Side-chain changes in a minibinder against a DUF1659 domain-containing protein

The surface covered by the binder on its target, a DUF1659 domain-containing protein from Bacillaceae, comprised a largely nonpolar helical face, strands bearing both basic and hydrophobic side chains, and the adjoining loops. The binder was a 93-residue design with three helices. All structures, and every gain or loss of binding, were predicted by computation, and none was confirmed by measurement.

Target sequence: MASAFLKSTRLKLVFEVFTEGMDKPVYKNKIFSNIHRDANADQLYQAAQAIGALSEHPIWAIERNDSFDIDA

Starting binder sequence: SPLRRFVEEHQRRMRAELAGEGFEGLSDDEADRKEKRIFSEVRRELQARYEREAKRYGVGEEDDPGDSEDVRLVKTMRRMVRAHDTQLRILFQ

In the starting model, the binder's first helix lay against target Ile51, Leu54, Ser55 and Glu56 and formed a salt bridge with target Lys30. Its second helix presented acidic side chains to target Arg10, Lys30 and Asn34. Its third ran along the target helix from Leu54 to Gln43, ending near the target loop at His36. Each trial made one change to the binder and was compared with the reference, the best design up to that point.

Trial 1. The change of glutamate 35 to leucine worsened predicted binding, and the starting design remained the reference. Glu35, in the binder's second helix, had formed a salt bridge with target Lys30 and rested against target Phe32. The variant could not be placed reliably on the target. Leucine could in principle suit the aromatic ring, so the loss of the charge pair was the likelier cause.

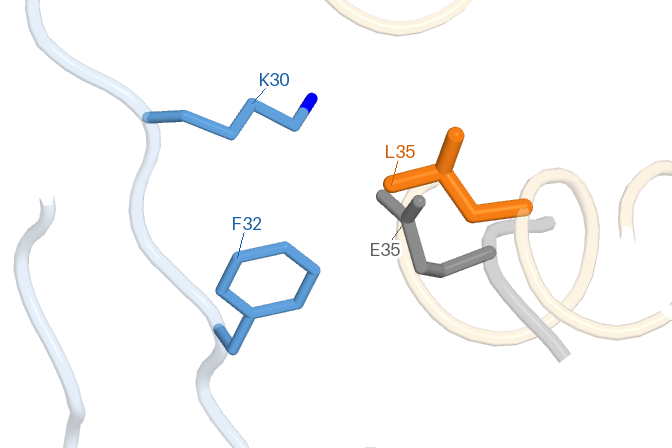
Glutamate 35 to leucine, with the old side chain in gray, the new one in orange, and target Lys30 and Phe32 in blue. Each close-up shows one of several predicted models, with close polar atoms joined by dashes; the text follows the consensus of the predictions, so the two can differ.

Trial 2. Changing aspartate 29 to threonine was predicted to preserve roughly the affinity of the reference, and the change was not kept. Asp29, in the second helix, had hydrogen-bonded to target Asn34, whereas threonine found no consistent partner. Binder Leu91 also lost contact with target Leu11. Neither interaction appeared essential in this setting.

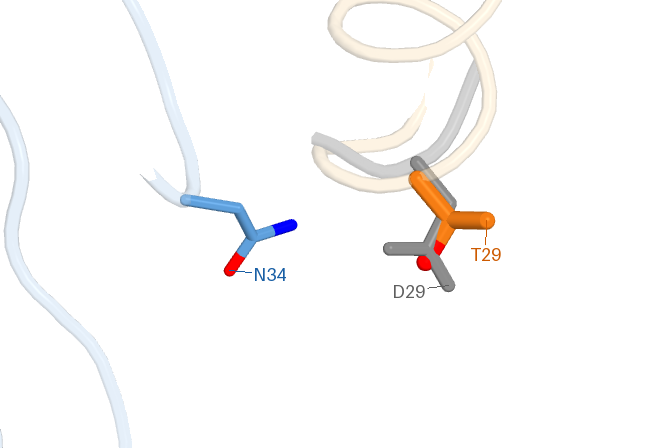
Aspartate 29 to threonine, shown with target Asn34.

Trial 3. With aspartate 32 changed to arginine, the design was modelled as binding more tightly and became the reference. Asp32, in the second helix, had only grazed target Ser33 and Asn34; arginine lay against Asn34 and hydrogen-bonded to its backbone. Binder Glu17 gained a backbone hydrogen bond with target Lys30 and binder Phe39 met target Phe32, while the binder's tail lost bonds to target Ile35 and His36. The new hold on the loop plausibly contributed to the gain.

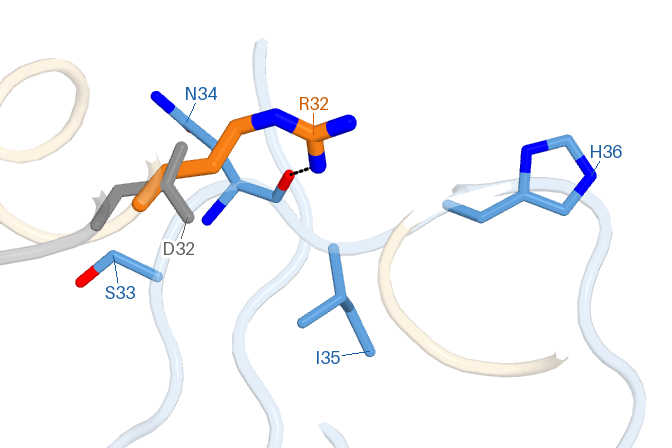
Aspartate 32 to arginine, beside target Ser33, Asn34, Ile35 and His36.

Trial 4. Changing alanine 31 to arginine left the predicted hold on the target tighter, and it was carried forward with binder Arg32. Ala31, in the second helix, had scarcely reached target Ser33. Arginine placed a positive charge near target Lys30, normally an unfavorable arrangement, so the local contacts did not explain the result. Elsewhere, binder Gln11 engaged target Glu56 and binder Met14 met target Leu54, while binder Glu17 lost its bonds to target Lys30 and binder Leu18 left target Ser55.

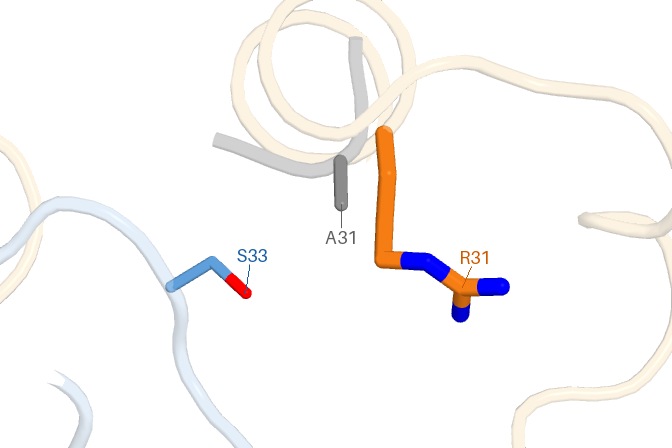
Alanine 31 to arginine, shown with target Ser33.

Trial 5. The change of aspartate 28 to serine was expected to lower affinity greatly and was discarded. Asp28, in the second helix, had formed a salt bridge with target Arg10 and touched target Ser33. No dependable arrangement emerged for the variant. Serine is polar but shorter and uncharged, which suggested that a hydroxyl could not stand in for the carboxylate.

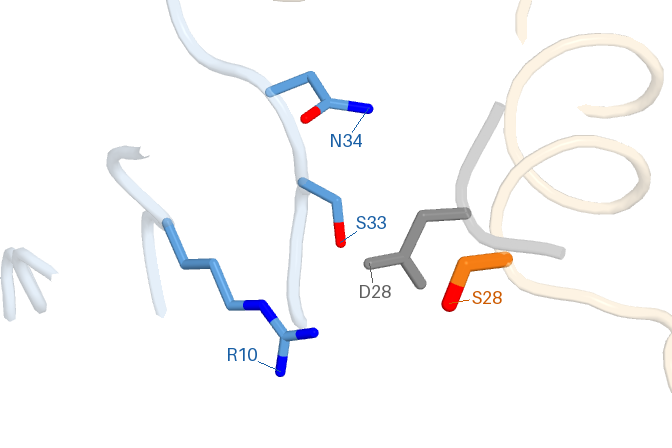
Aspartate 28 to serine, with target Arg10, Ser33 and Asn34.

Trial 6. The variant changing arginine 15 to leucine was predicted to associate far less readily than the reference and was set aside. Arg15, in the first helix, had donated a hydrogen bond to the backbone of target Ser55 and lain against that residue and target His57. The variant's position on the target was uncertain. A side chain unable to form hydrogen bonds was probably a poor match for this polar loop.

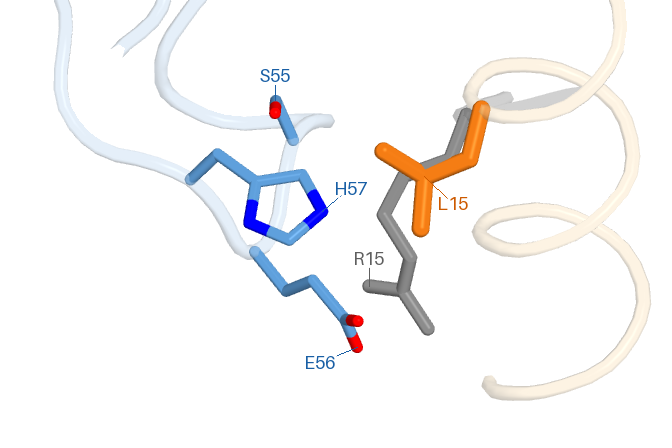
Arginine 15 to leucine, beside target Ser55, Glu56 and His57.

Trial 7. The change of glutamine 11 to glutamate sharply worsened computed binding and was not retained. Gln11, in the first helix, had hydrogen-bonded to target Glu56; glutamate instead touched target Leu54, and the binder shifted. Binder Ile90 gained contacts with target His36 and Ala39, but binder Arg15 lost its bond to target Ser55, and binder Asp28 its salt bridge with target Arg10. Repulsion between the new carboxylate and target Glu56 may have driven the movement.

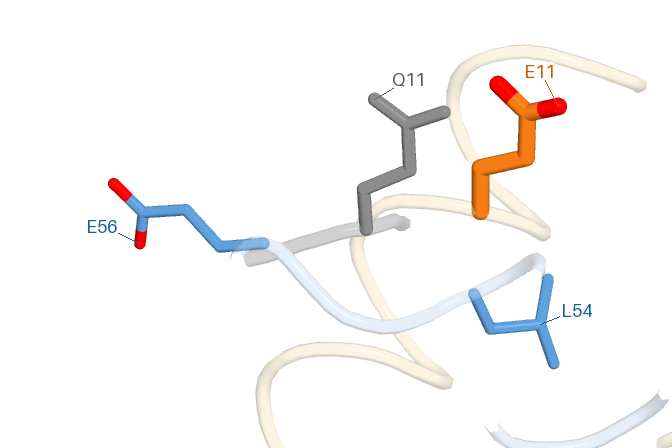
Glutamine 11 to glutamate, with target Leu54 and Glu56.

Trial 8. Changing alanine 83 to tyrosine was predicted to reduce affinity severely, and the reference stood. Ala83, in the third helix, had fitted against target Ala50 and Leu54. Tyrosine still touched target Ala50 but exchanged Leu54 for Ala53, and binder Gln93 gained contact with target His36. The ring was probably too large for a place where the two helices approached closely.

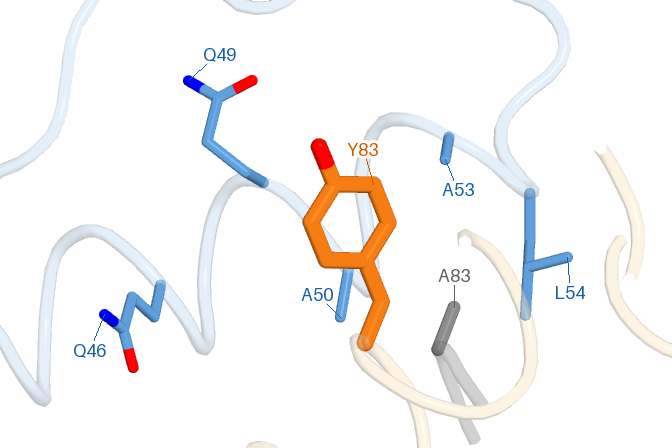
Alanine 83 to tyrosine, with target Gln46, Gln49, Ala50, Ala53 and Leu54.

Trial 9. With arginine 15 changed to asparagine, the design was modelled as binding much like the reference, which kept its arginine. Asparagine replaced the bond to the backbone of target Ser55 with hydrogen bonds to target Ser55 and Glu56, including the latter's backbone. Binder Gln11 moved its own hydrogen bond from target Glu56 to the Ser55 backbone. Set beside the leucine result, this suggested that position 15 needed hydrogen bonding more than positive charge.

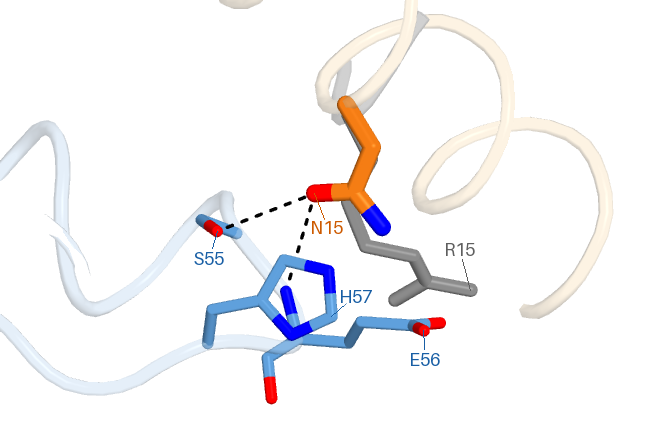
Arginine 15 to asparagine, beside target Ser55, Glu56 and His57.

Trial 10. Changing alanine 83 to phenylalanine left the predicted hold far looser, so alanine stayed. Its close fit against target Ala50 and Leu54 gave way to a complex that could not be modelled with confidence. Because phenylalanine lacks the hydroxyl of tyrosine and also fared badly, bulk was the more likely fault in both.

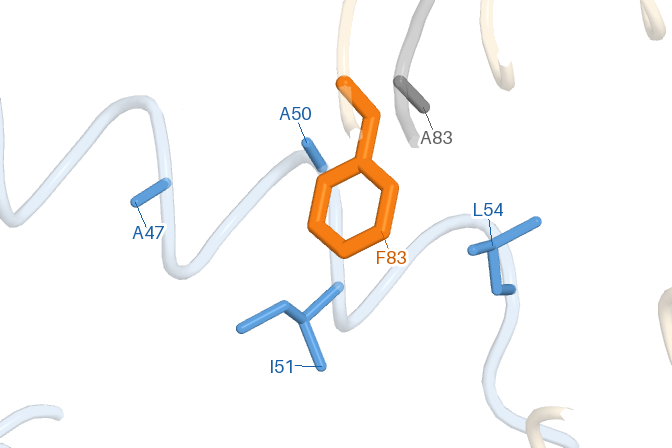
Alanine 83 to phenylalanine, with target Ala47, Ala50, Ile51 and Leu54.

Trial 11. The change of glutamate 35 to isoleucine was expected to lower affinity greatly and was dropped. It removed the carboxylate that had paired with target Lys30, and no reliable placement resulted. Like leucine, isoleucine offered the lysine no charged partner, and its branching near the backbone may also have suited the binder's helix poorly.

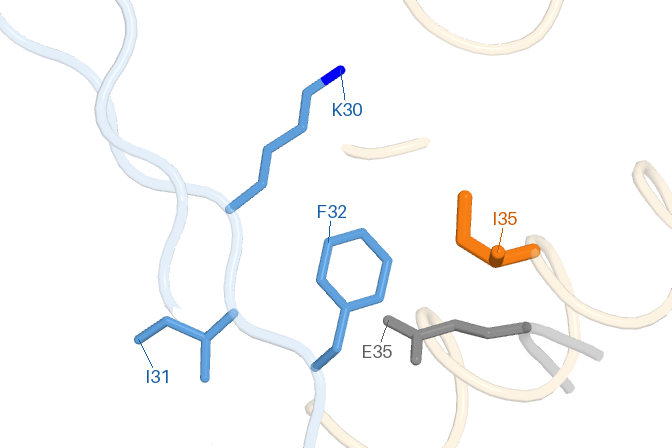
Glutamate 35 to isoleucine, with target Lys30, Ile31 and Phe32.

Trial 12. The variant changing glutamate 35 to arginine was predicted to associate far less readily and was not kept. Its contacts could not be assigned with confidence, but the reversed charge would be expected to repel target Lys30, the former salt-bridge partner. That a long polar residue failed along with the nonpolar ones pointed to a need for negative charge.

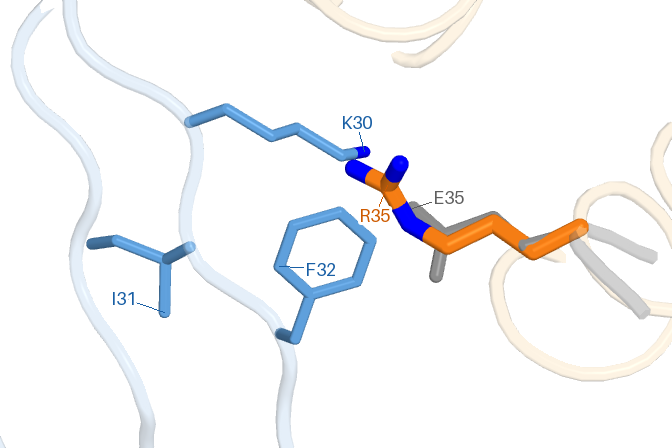
Glutamate 35 to arginine, laid onto the earlier design's pose, with target Lys30, Ile31 and Phe32.

Trial 13. The change of leucine 18 to valine worsened predicted binding, and leucine was retained. Leu18, in the first helix, had rested on target Ile51, whereas valine touched target Phe15, Ser55 and His57. Among other adjustments, binder Arg15 traded its bond to the backbone of target Ser55 for a salt bridge with target Glu56. The new contacts apparently did not compensate for the shorter side chain's failure to reach target Ile51.

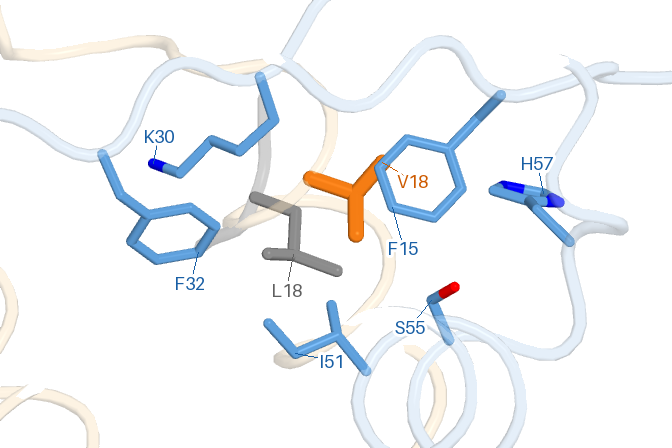
Leucine 18 to valine, with target residues including Phe15, Ile51, Ser55 and His57.

Trial 14. Changing methionine 80 to valine was predicted to reduce affinity severely, and the reference was unchanged. Met80, in the third helix, had lain against target Leu54, and the variant had no well-defined bound position. A short, branched side chain probably could not span the distance covered by flexible methionine.

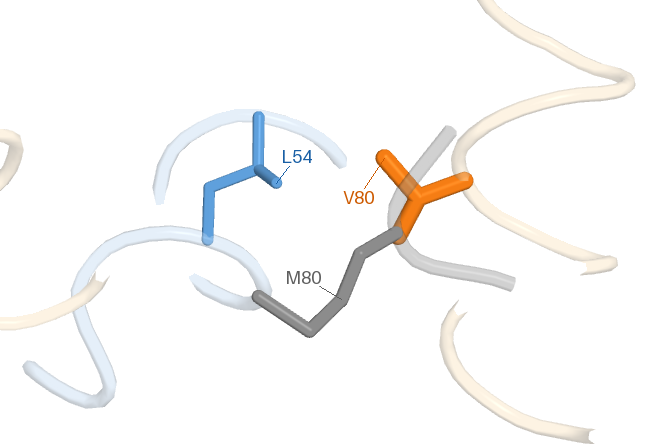
Methionine 80 to valine, superimposed on the earlier design's pose, with target Leu54.

Trial 15. With isoleucine 90 changed to glutamine, the design was modelled as binding far more loosely and was discarded. Ile90, near the end of the third helix, had covered target Gln43 and Ala47. The glutamine variant could not be positioned reliably. An amide is costly to bury without hydrogen-bond partners, which may have made it a poor neighbor for the alanine methyl group.

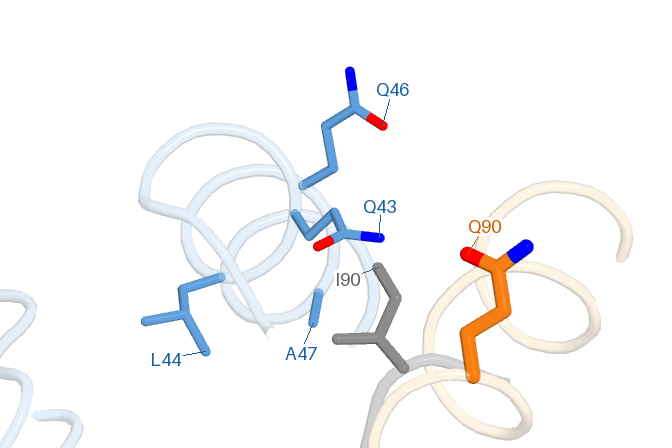
Isoleucine 90 to glutamine, with target Gln43, Leu44, Gln46 and Ala47.

Trial 16. Changing alanine 83 to methionine left the computed hold far looser and was not adopted. No trustworthy arrangement replaced the fit of alanine against target Ala50 and Leu54. Methionine can bend where a ring cannot, so its failure strengthened the inference that this site had little spare room.

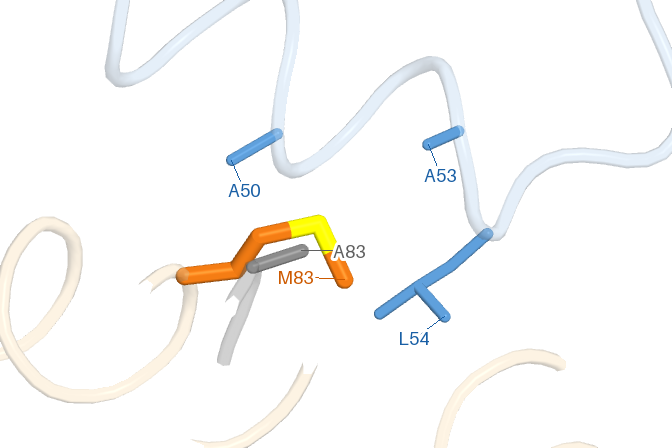
Alanine 83 to methionine, beside target Ala50, Ala53 and Leu54.

Trial 17. The change of aspartate 28 to histidine was expected to lower affinity greatly, and aspartate stayed. The side chain that had met target Arg10 and Ser33 became a larger, mostly neutral ring, and the bound structure was uncertain. Serine and histidine differ in size but both lack negative charge, which implicated the lost salt bridge.

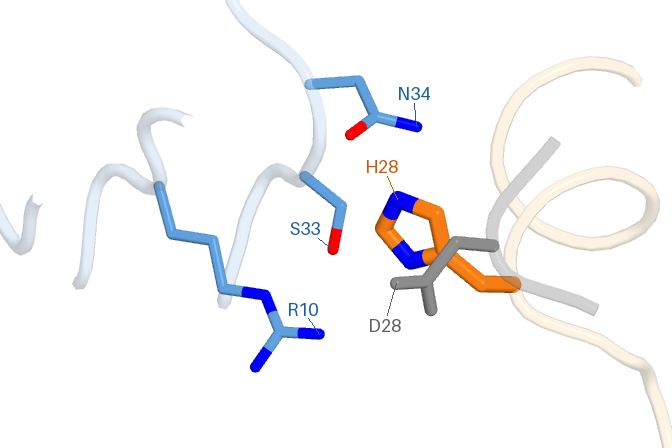
Aspartate 28 to histidine, laid onto the earlier design's pose, with target Arg10, Ser33 and Asn34.

Trial 18. The variant changing glutamine 87 to valine was predicted to associate far more readily and became the reference. Both side chains lay against target Ile51 from the third helix, so the gain plausibly came from replacing a polar amide with hydrocarbon on a nonpolar surface. The first helix also adjusted: binder Glu17 regained its bonds to target Lys30 and binder Arg15 touched target Glu56, while binder Gln11 and Met14 left target Glu56 and Leu54, respectively.

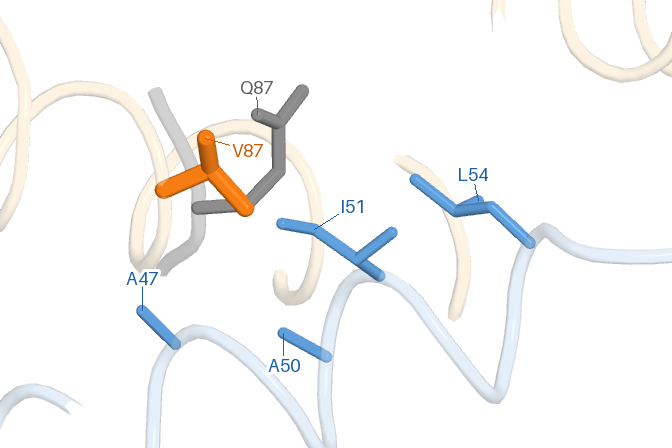
Glutamine 87 to valine, with target Ala47, Ala50, Ile51 and Leu54.

Trial 19. The change of arginine 32 to asparagine left predicted binding about the same, and arginine was retained. Asparagine preserved the contact with target Asn34 and the hydrogen bond to its backbone, and added one to the backbone of target Ser33. The earlier gain here therefore probably reflected backbone bonding or removal of the aspartate, with little need for positive charge.

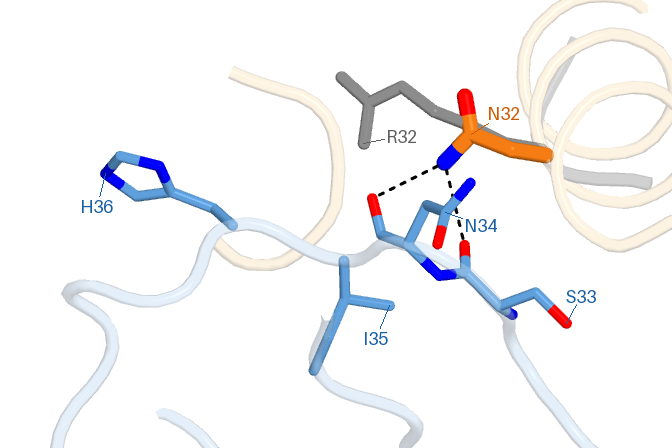
Arginine 32 to asparagine, beside target Ser33, Asn34, Ile35 and His36.

The best design overall was that of trial 18, which combined aspartate 32 to arginine, alanine 31 to arginine and glutamine 87 to valine. Its predicted binding was far better than that of the starting design, and its interface was modelled with confidence.

Final binder sequence: SPLRRFVEEHQRRMRAELAGEGFEGLSDDERRRKEKRIFSEVRRELQARYEREAKRYGVGEEDDPGDSEDVRLVKTMRRMVRAHDTVLRILFQ

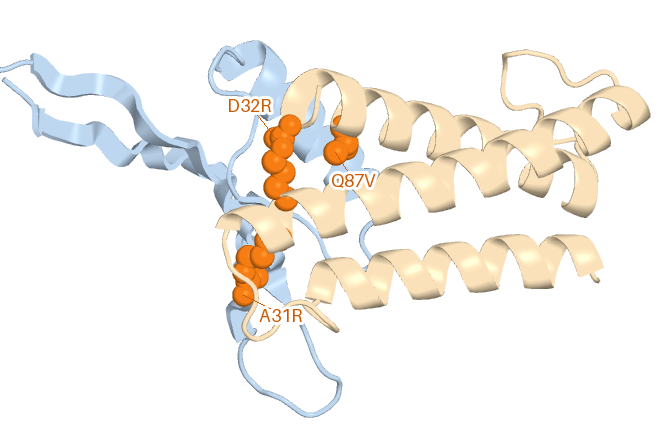
The whole final complex, with the target in pale blue, the binder in pale orange, and side chains that differ from the start as orange spheres.

Against the target helix, the predictions favored nonpolar binder side chains of well-matched size: methionine at 80, a small alanine at 83, valine at 87, isoleucine at 90 and leucine at 18. Binder Leu91 also sat among hydrophobic target residues but was never varied. Against the strands, they favored acidic residues at binder positions 28 and 35, paired with target Arg10 and Lys30. At the loops they favored hydrogen-bond donors, with arginine or asparagine serving at binder positions 15 and 32, while position 29 tolerated threonine. Arginine was preferred to alanine at 31 for no evident local reason. The changes to avoid, on these predictions, were bulk at 83, shortening to valine at 18 or 80, glutamine at 87 or 90, a nonpolar residue at 15, negative charge at 11 or 32, and loss of the carboxylate at 28 or 35.